The target is Gp0.42.

Target sequence: MISAKEARQKLRELHPSEIKCEDVMAELEHLIDLSIEDNKRRVSMKVFTDQVSHTELEVVKEKLEELGYRVKYLPKGPLSNVSMITEIEINVYF

Starting nanobody, numbered sequentially along the chain: DVQLQASGGGSVQAGGSLRLSCVASQNIDNFSYMGWYRQVPGSQRERVALILRYNIIYAGSVEGRFTISRDNAKNSIYLQMNNLKPEDSAVYYCRAFSSPNYWGQGTQVTVSS

Predicted starting complex, target first:
Amino acid sequence: MISAKEARQKLRELHPSEIKCEDVMAELEHLIDLSIEDNKRRVSMKVFTDQVSHTELEVVKEKLEELGYRVKYLPKGPLSNVSMITEIEINVYF
Amino acid sequence: DVQLQASGGGSVQAGGSLRLSCVASQNIDNFSYMGWYRQVPGSQRERVALILRYNIIYAGSVEGRFTISRDNAKNSIYLQMNNLKPEDSAVYYCRAFSSPNYWGQGTQVTVSS
């Protein structure tokens, strides 16, 4: 039986996302560097649910937590209708 | 070696608008990100706005009044500055983030009350 991590990797390969985990990680790296310059301990990054898959975001969170960051995802939408979640705010603490 | 040419500065009354332009000598997709900084004499350069691949970051003092944008076809970034205030008076610098980082020559913005 494959691990959950291996299953997610197969999902990523079979169902490609427009924006990949690697793209999100690269941008977060720049945001973290800028936050360190500003003597801050937190970054926020917004992504859109039609551009990045849930599976890619699960991998992002896993990789960040492996590096020692605390990660919190906040779903957002333009209205208070839960079926209209269009954005996810990625919050990374260090 | 990369060259950045900033332009569009000038004098304006408070409440006015200006649009800064920065043209790079190479494809701006080659940079990690770009942005605008400003400096008042006697102070360190202050970050004003950054444009990354997927995010835009503004200094709190300019958010809602300034808009950074990018035109890859013209190898340019822009800073639209609305509702200008006297405290926005500074030399504005364009920056490209790579290894090494590149700076443009400044363009003066003067806002009179």

Every structure here is computed, and every statement about binding rests on a prediction rather than a measurement.

We begin with the starting nanobody as the reference and make Y33→Q in CDR1 and L52→Y in CDR2. The pair is predicted to be harmful. In the reference, Y33 rests against the target's helical residues H30 and L34, and L52 against its E27 and L31. The variant has no reliable placement, so we can only infer that a polar amide, a bulkier ring or both fit this surface poorly.

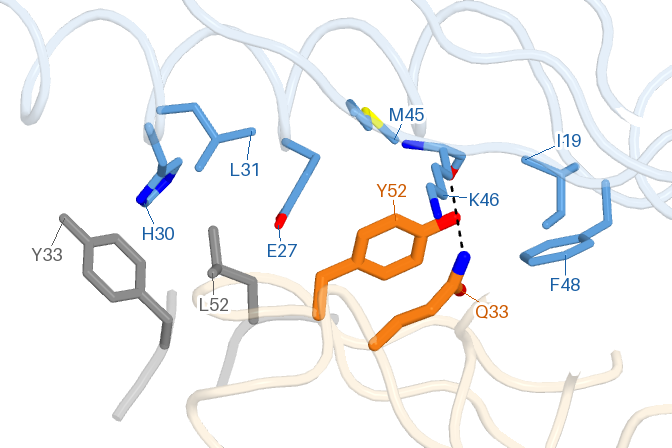
L52→Y and Y33→Q near target E27, H30 and L31, with old side chains gray, new ones orange and target residues blue. Dashes in these pictures mark polar contacts in a single prediction; a bond that most other predictions lack is treated as absent in the text.

Next come S32→G in CDR1 and N55→D in CDR2, and by the model this variant is far less likely to bind. S32 touches the target's H30, while N55 hydrogen-bonds to the target's E27 through both backbone and side chain. Aspartate would put a negative charge beside that glutamate, and glycine may loosen CDR1. Either could be responsible.

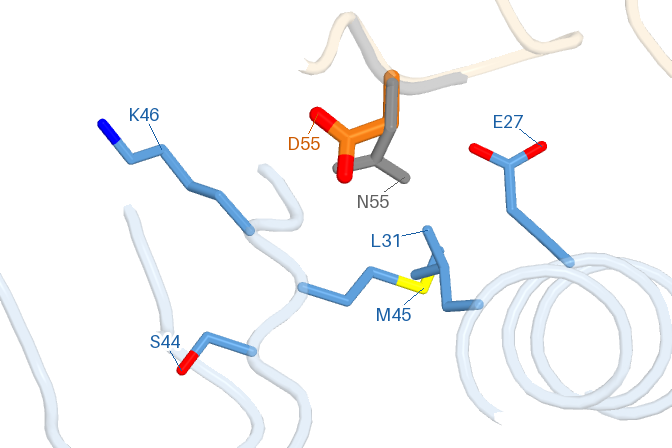
N55→D, laid onto the reference pose, near target E27, L31 and S44.

Y33→L with Y54→D is predicted to be very harmful. Y54, in CDR2, lies across the target's I19, D23 and E27, and its backbone bonds to E27. Trading that broad ring for a small acid probably costs packing and invites repulsion from the acidic neighbors. The loss of the ring at 33 may contribute too.

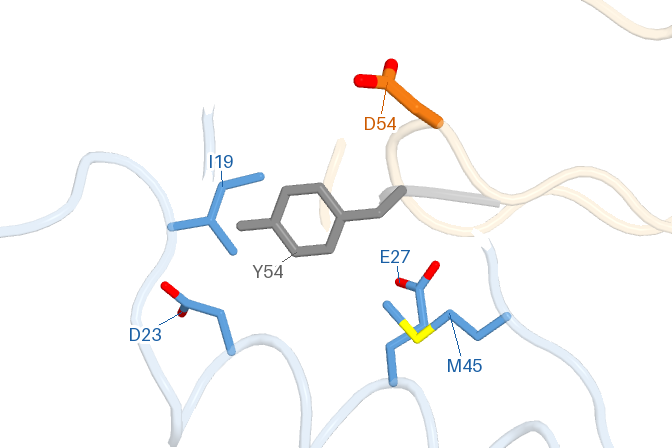
Y54→D, laid onto the reference pose, near target I19, D23 and E27.

The following step is L52→G alone, which leaves the nanobody much less likely to bind in the model. With the side chain that met the target's E27 and L31 gone, no convincing complex forms. Position 52 apparently needs some bulk, to cover the helix or to hold CDR2 in shape.

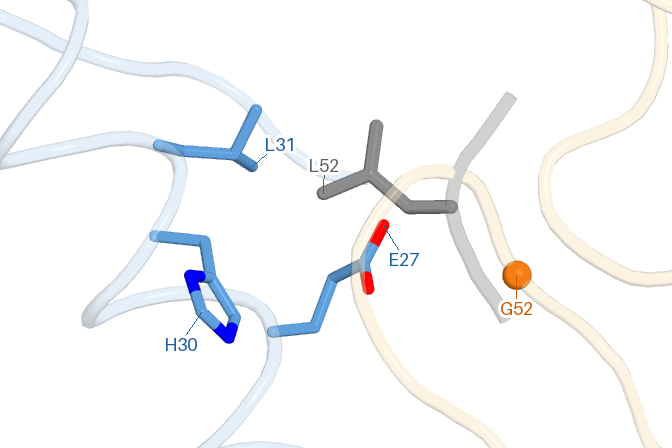
L52→G beside target E27, H30 and L31.

With L52→M and I57→A, both in CDR2, binding is predicted to become less likely. Both original residues touch the target's L31. Methionine is hydrophobic but more flexible than leucine, and alanine has little reach, so L31 may be left poorly covered. The model gives no firm pose to check this against.

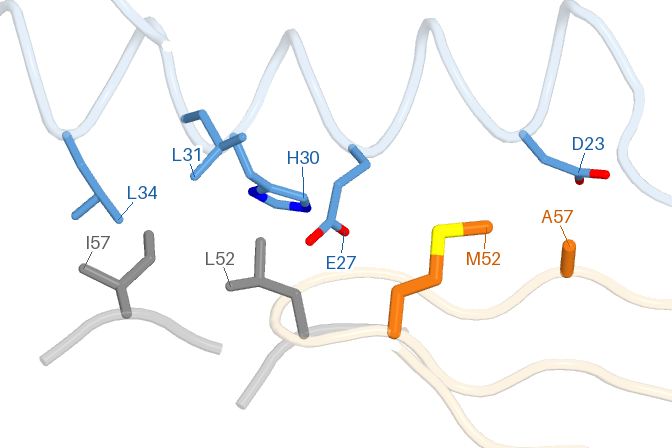
L52→M and I57→A near target E27, L31 and L34.

Y33→I together with L52→F is predicted to be harmless, with no clear gain. The nanobody, however, sits differently. Residue 33 leaves the target's H30 and L34 for I19, and F52 lies against its D23, E27 and M45. The tie therefore says little about how these side chains suit the original pose, and we keep the reference.

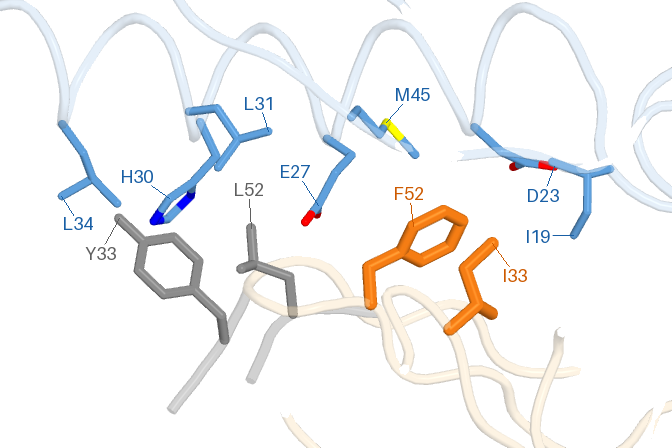
L52→F and Y33→I with target I19, D23, E27, H30 and M45.

Now we try S32→D, and the model finds the nanobody more likely to bind. Serine simply touches the target's H30, whereas aspartate keeps that contact and adds a hydrogen bond. F97, in the binder's CDR3, also comes to rest on H30. A carboxylate is a natural partner for histidine, which plausibly explains the gain here. This design becomes the reference.

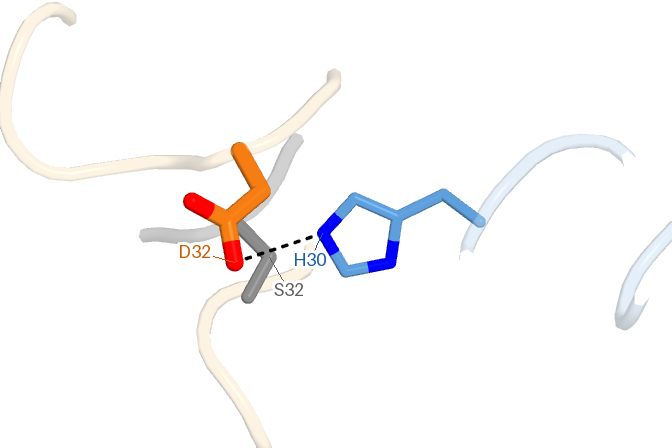
S32→D beside target H30.

At the same position, D32→L is predicted to do great harm. Leucine cannot make aspartate's hydrogen bond to the target's H30, and the model loses any dependable pose. Serine does without that bond too, so the likelier trouble is a bulky, greasy group at a site suited to a small polar one.

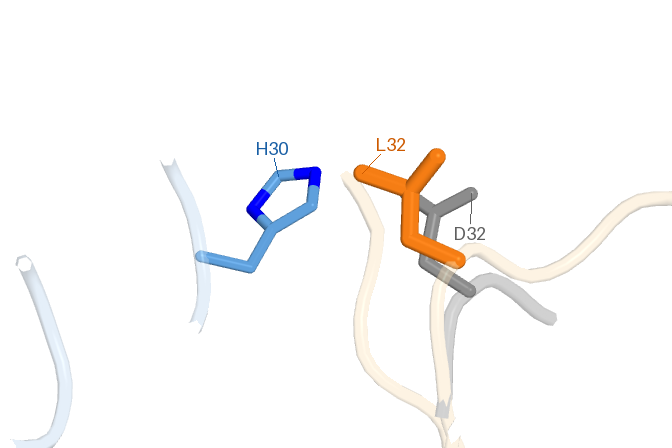
D32→L beside target H30.

Combining N55→G with F97→P makes binding far less likely, by the model. In this reference, N55 bonds to the target's E27 through its own backbone and to the backbone of target S44 through its side chain, while F97 leans on H30. Glycine gives up the side-chain bond, and proline removes a ring and constrains CDR3. We cannot divide the blame between them.

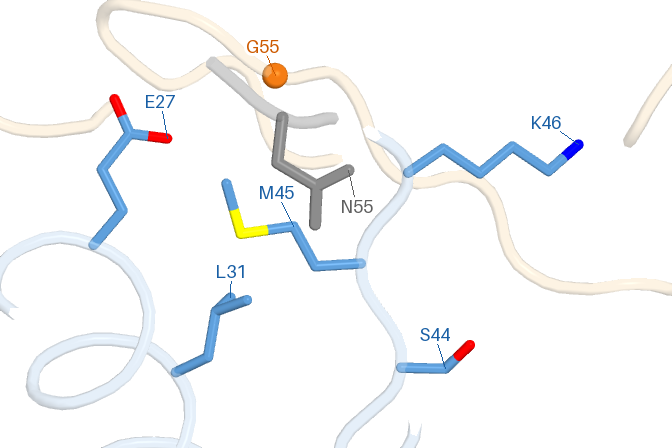
N55→G near target E27, S44 and M45.

The CDR2 pair R53→K and N55→T is predicted to be helpful. K53 keeps arginine's backbone bond to the target's E27. T55 keeps its backbone bond as well, swaps the link to target S44 for a side-chain bond to E27, and touches target L31. Threonine's hydroxyl and methyl seem well matched to an acid beside a leucine, although neither mutation is tested alone.

The gain comes even as the D32 hydrogen bond and the F97 packing on the target's H30 fade. Both mutations enter the reference.

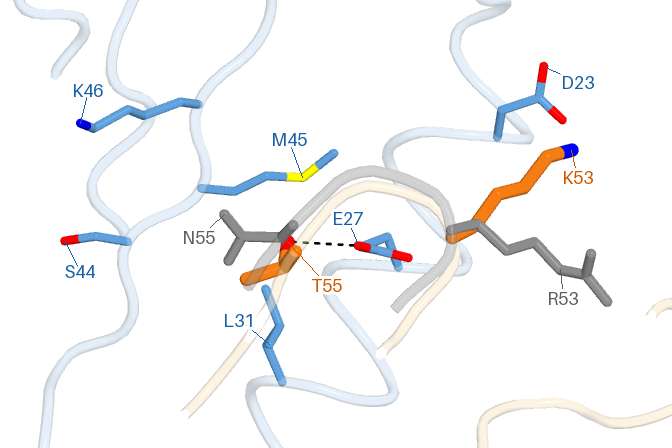
N55→T and R53→K near target E27, L31 and S44.

We then make D29→S in CDR1 and I57→Q, and the model again rates binding as more likely. Residue 29 has no lasting contact with the target in either form. Q57 still lies against the target's L31, and its amide adds a hydrogen bond to the backbone of S44, in a target strand. That bond may help, but so may shedding a negative charge near an acidic surface.

Meanwhile, the binder's framework residue R47 loses its salt bridge to target E37, L52 slips off target L31, and Y54 gives up a contact with target M45. We carry both mutations forward.

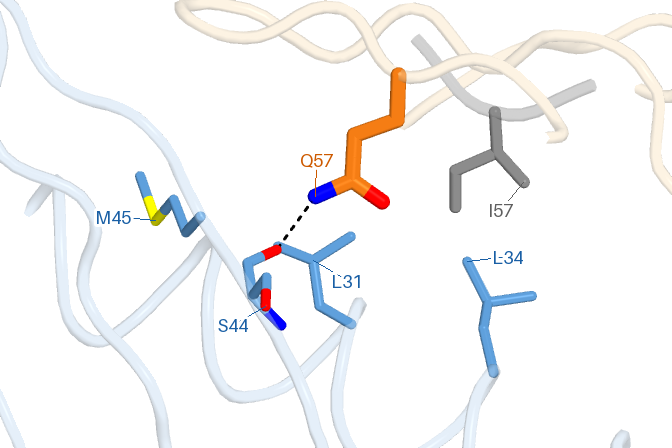
I57→Q near target L31, L34 and S44.

After Y33→V and F97→I, the nanobody is less likely to bind, by the model. Valine reaches the target's H30 but no longer L34. I97 does touch L34, where F97 only grazed H30, but the binder's L50 loses its own contact with L34. L52 shifts from target H30 to L31, and the D32 bond to H30 returns. Poorer coverage of L34 may outweigh these new contacts.

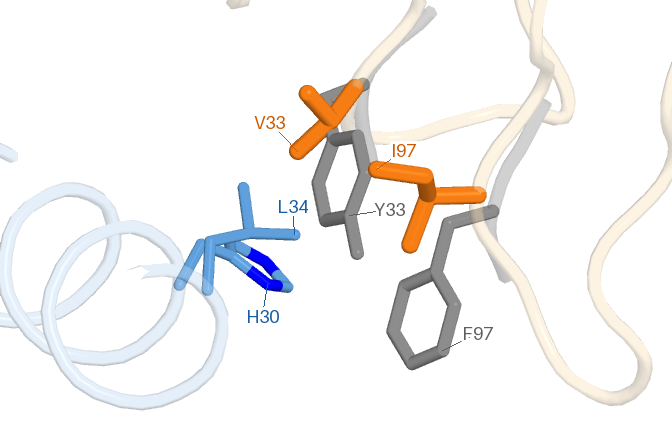
Y33→V and F97→I beside target H30 and L34.

D32→N with T55→K is predicted to be strongly harmful. Here D32 touches the target's H30, while T55 bonds to its E27 and nestles against M45. Lysine might look attractive next to a glutamate, but its long chain may not fit where threonine does. The variant has no trustworthy pose, and the lost charge at 32 could also matter.

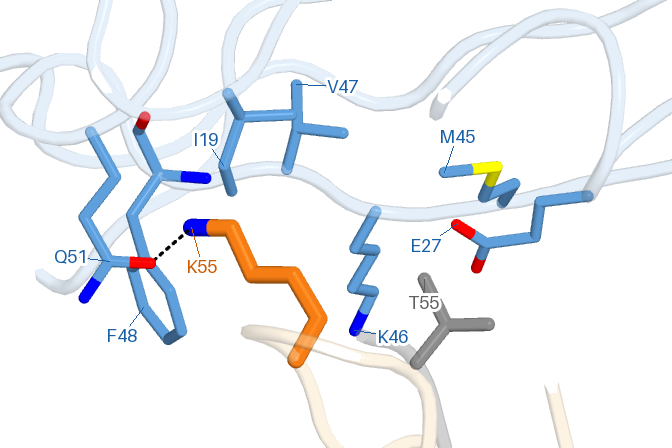
T55→K near target E27, M45 and K46.

Y33→W on its own is predicted to be neutral. Tryptophan covers the target's H30 and L34 just as tyrosine does. This suggests that a broad aromatic face serves the site and that the tyrosine hydroxyl is dispensable. The reference keeps Y33.

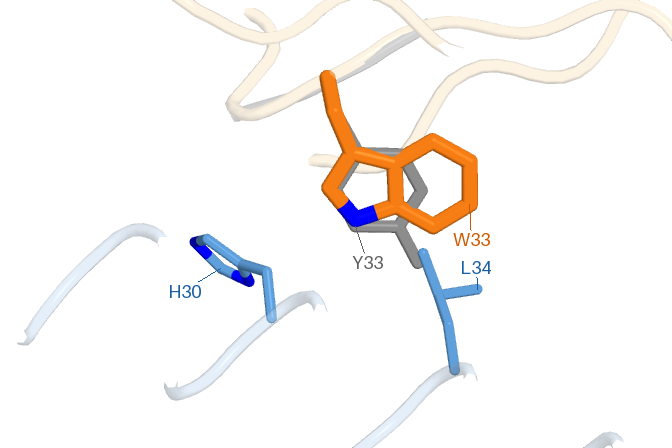
Y33→W beside target H30 and L34.

For K53→I with Y54→T, the model makes binding much less likely. Both original residues offer their backbones to the target's E27, and Y54 also spans its I19 and D23. Adjacent β-branched residues may distort that stretch of backbone, threonine covers far less than tyrosine, and a positive charge is lost near the target's acids. These effects cannot be separated here.

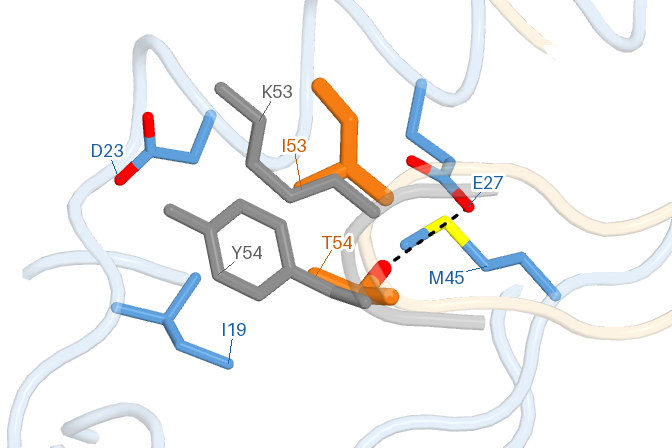
Y54→T and K53→I near target I19, D23 and E27.

Reverting with D32→S is predicted to be harmless. In this reference, aspartate touches the target's H30 without hydrogen-bonding to it, and serine does the same. The earlier advantage of aspartate thus seems to depend on the rest of the design. We retain D32.

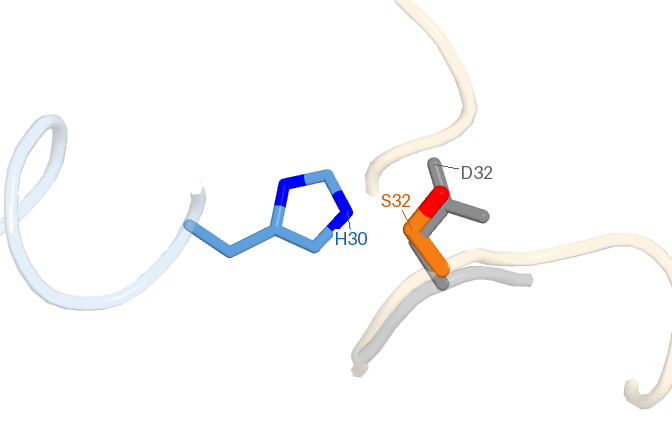
D32→S beside target H30.

The best design overall carries D29→S, S32→D, R53→K, N55→T and I57→Q. By the model it is far more likely to bind than the starting nanobody, although its predicted interface is only moderately confident.

Final sequence: DVQLQASGGGSVQAGGSLRLSCVASQNISNFDYMGWYRQVPGSQRERVALILKYTIQYAGSVEGRFTISRDNAKNSIYLQMNNLKPEDSAVYYCRAFSSPNYWGQGTQVTVSS

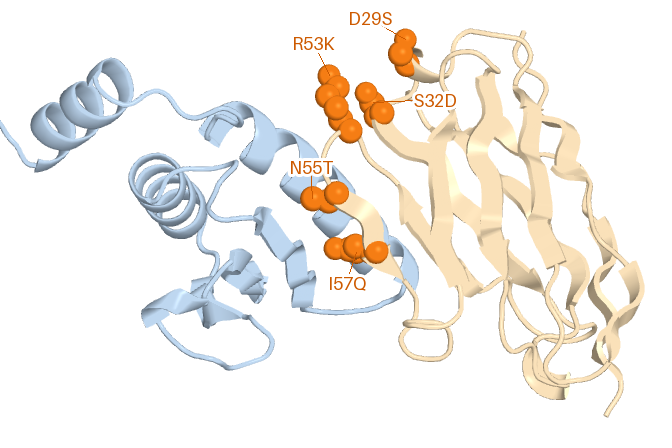
The final complex, with the target pale blue, the binder pale orange and the side chains that differ from the start as orange spheres.

So what does this target want from a binder? The predictions favor a CDR2 that gathers around the target's E27, with backbone hydrogen bonds from 53, 54 and 55 and a side-chain bond from a compact polar residue such as T55. They favor keeping Y54 across the target's I19 and D23, and a medium-sized hydrophobic residue, L52, against its helix. Glutamine suits 57, where it can touch the target's L31 while bonding to the backbone of S44.

Further along the target's helix, the predictions favor a small polar residue at binder position 32, aspartate or serine, against H30, and tyrosine or tryptophan at 33 across H30 and L34. The binder's L50 and R47 also cover L34, while R47 pairs with target D38 and R95 with target E37, though no step tests these residues.

The clearest things to avoid, in the model, are glycine at 52 and leucine at 32. Small residues at 54, and charged residues or glycine at 55, also look unfavorable, but that evidence comes only from paired mutations.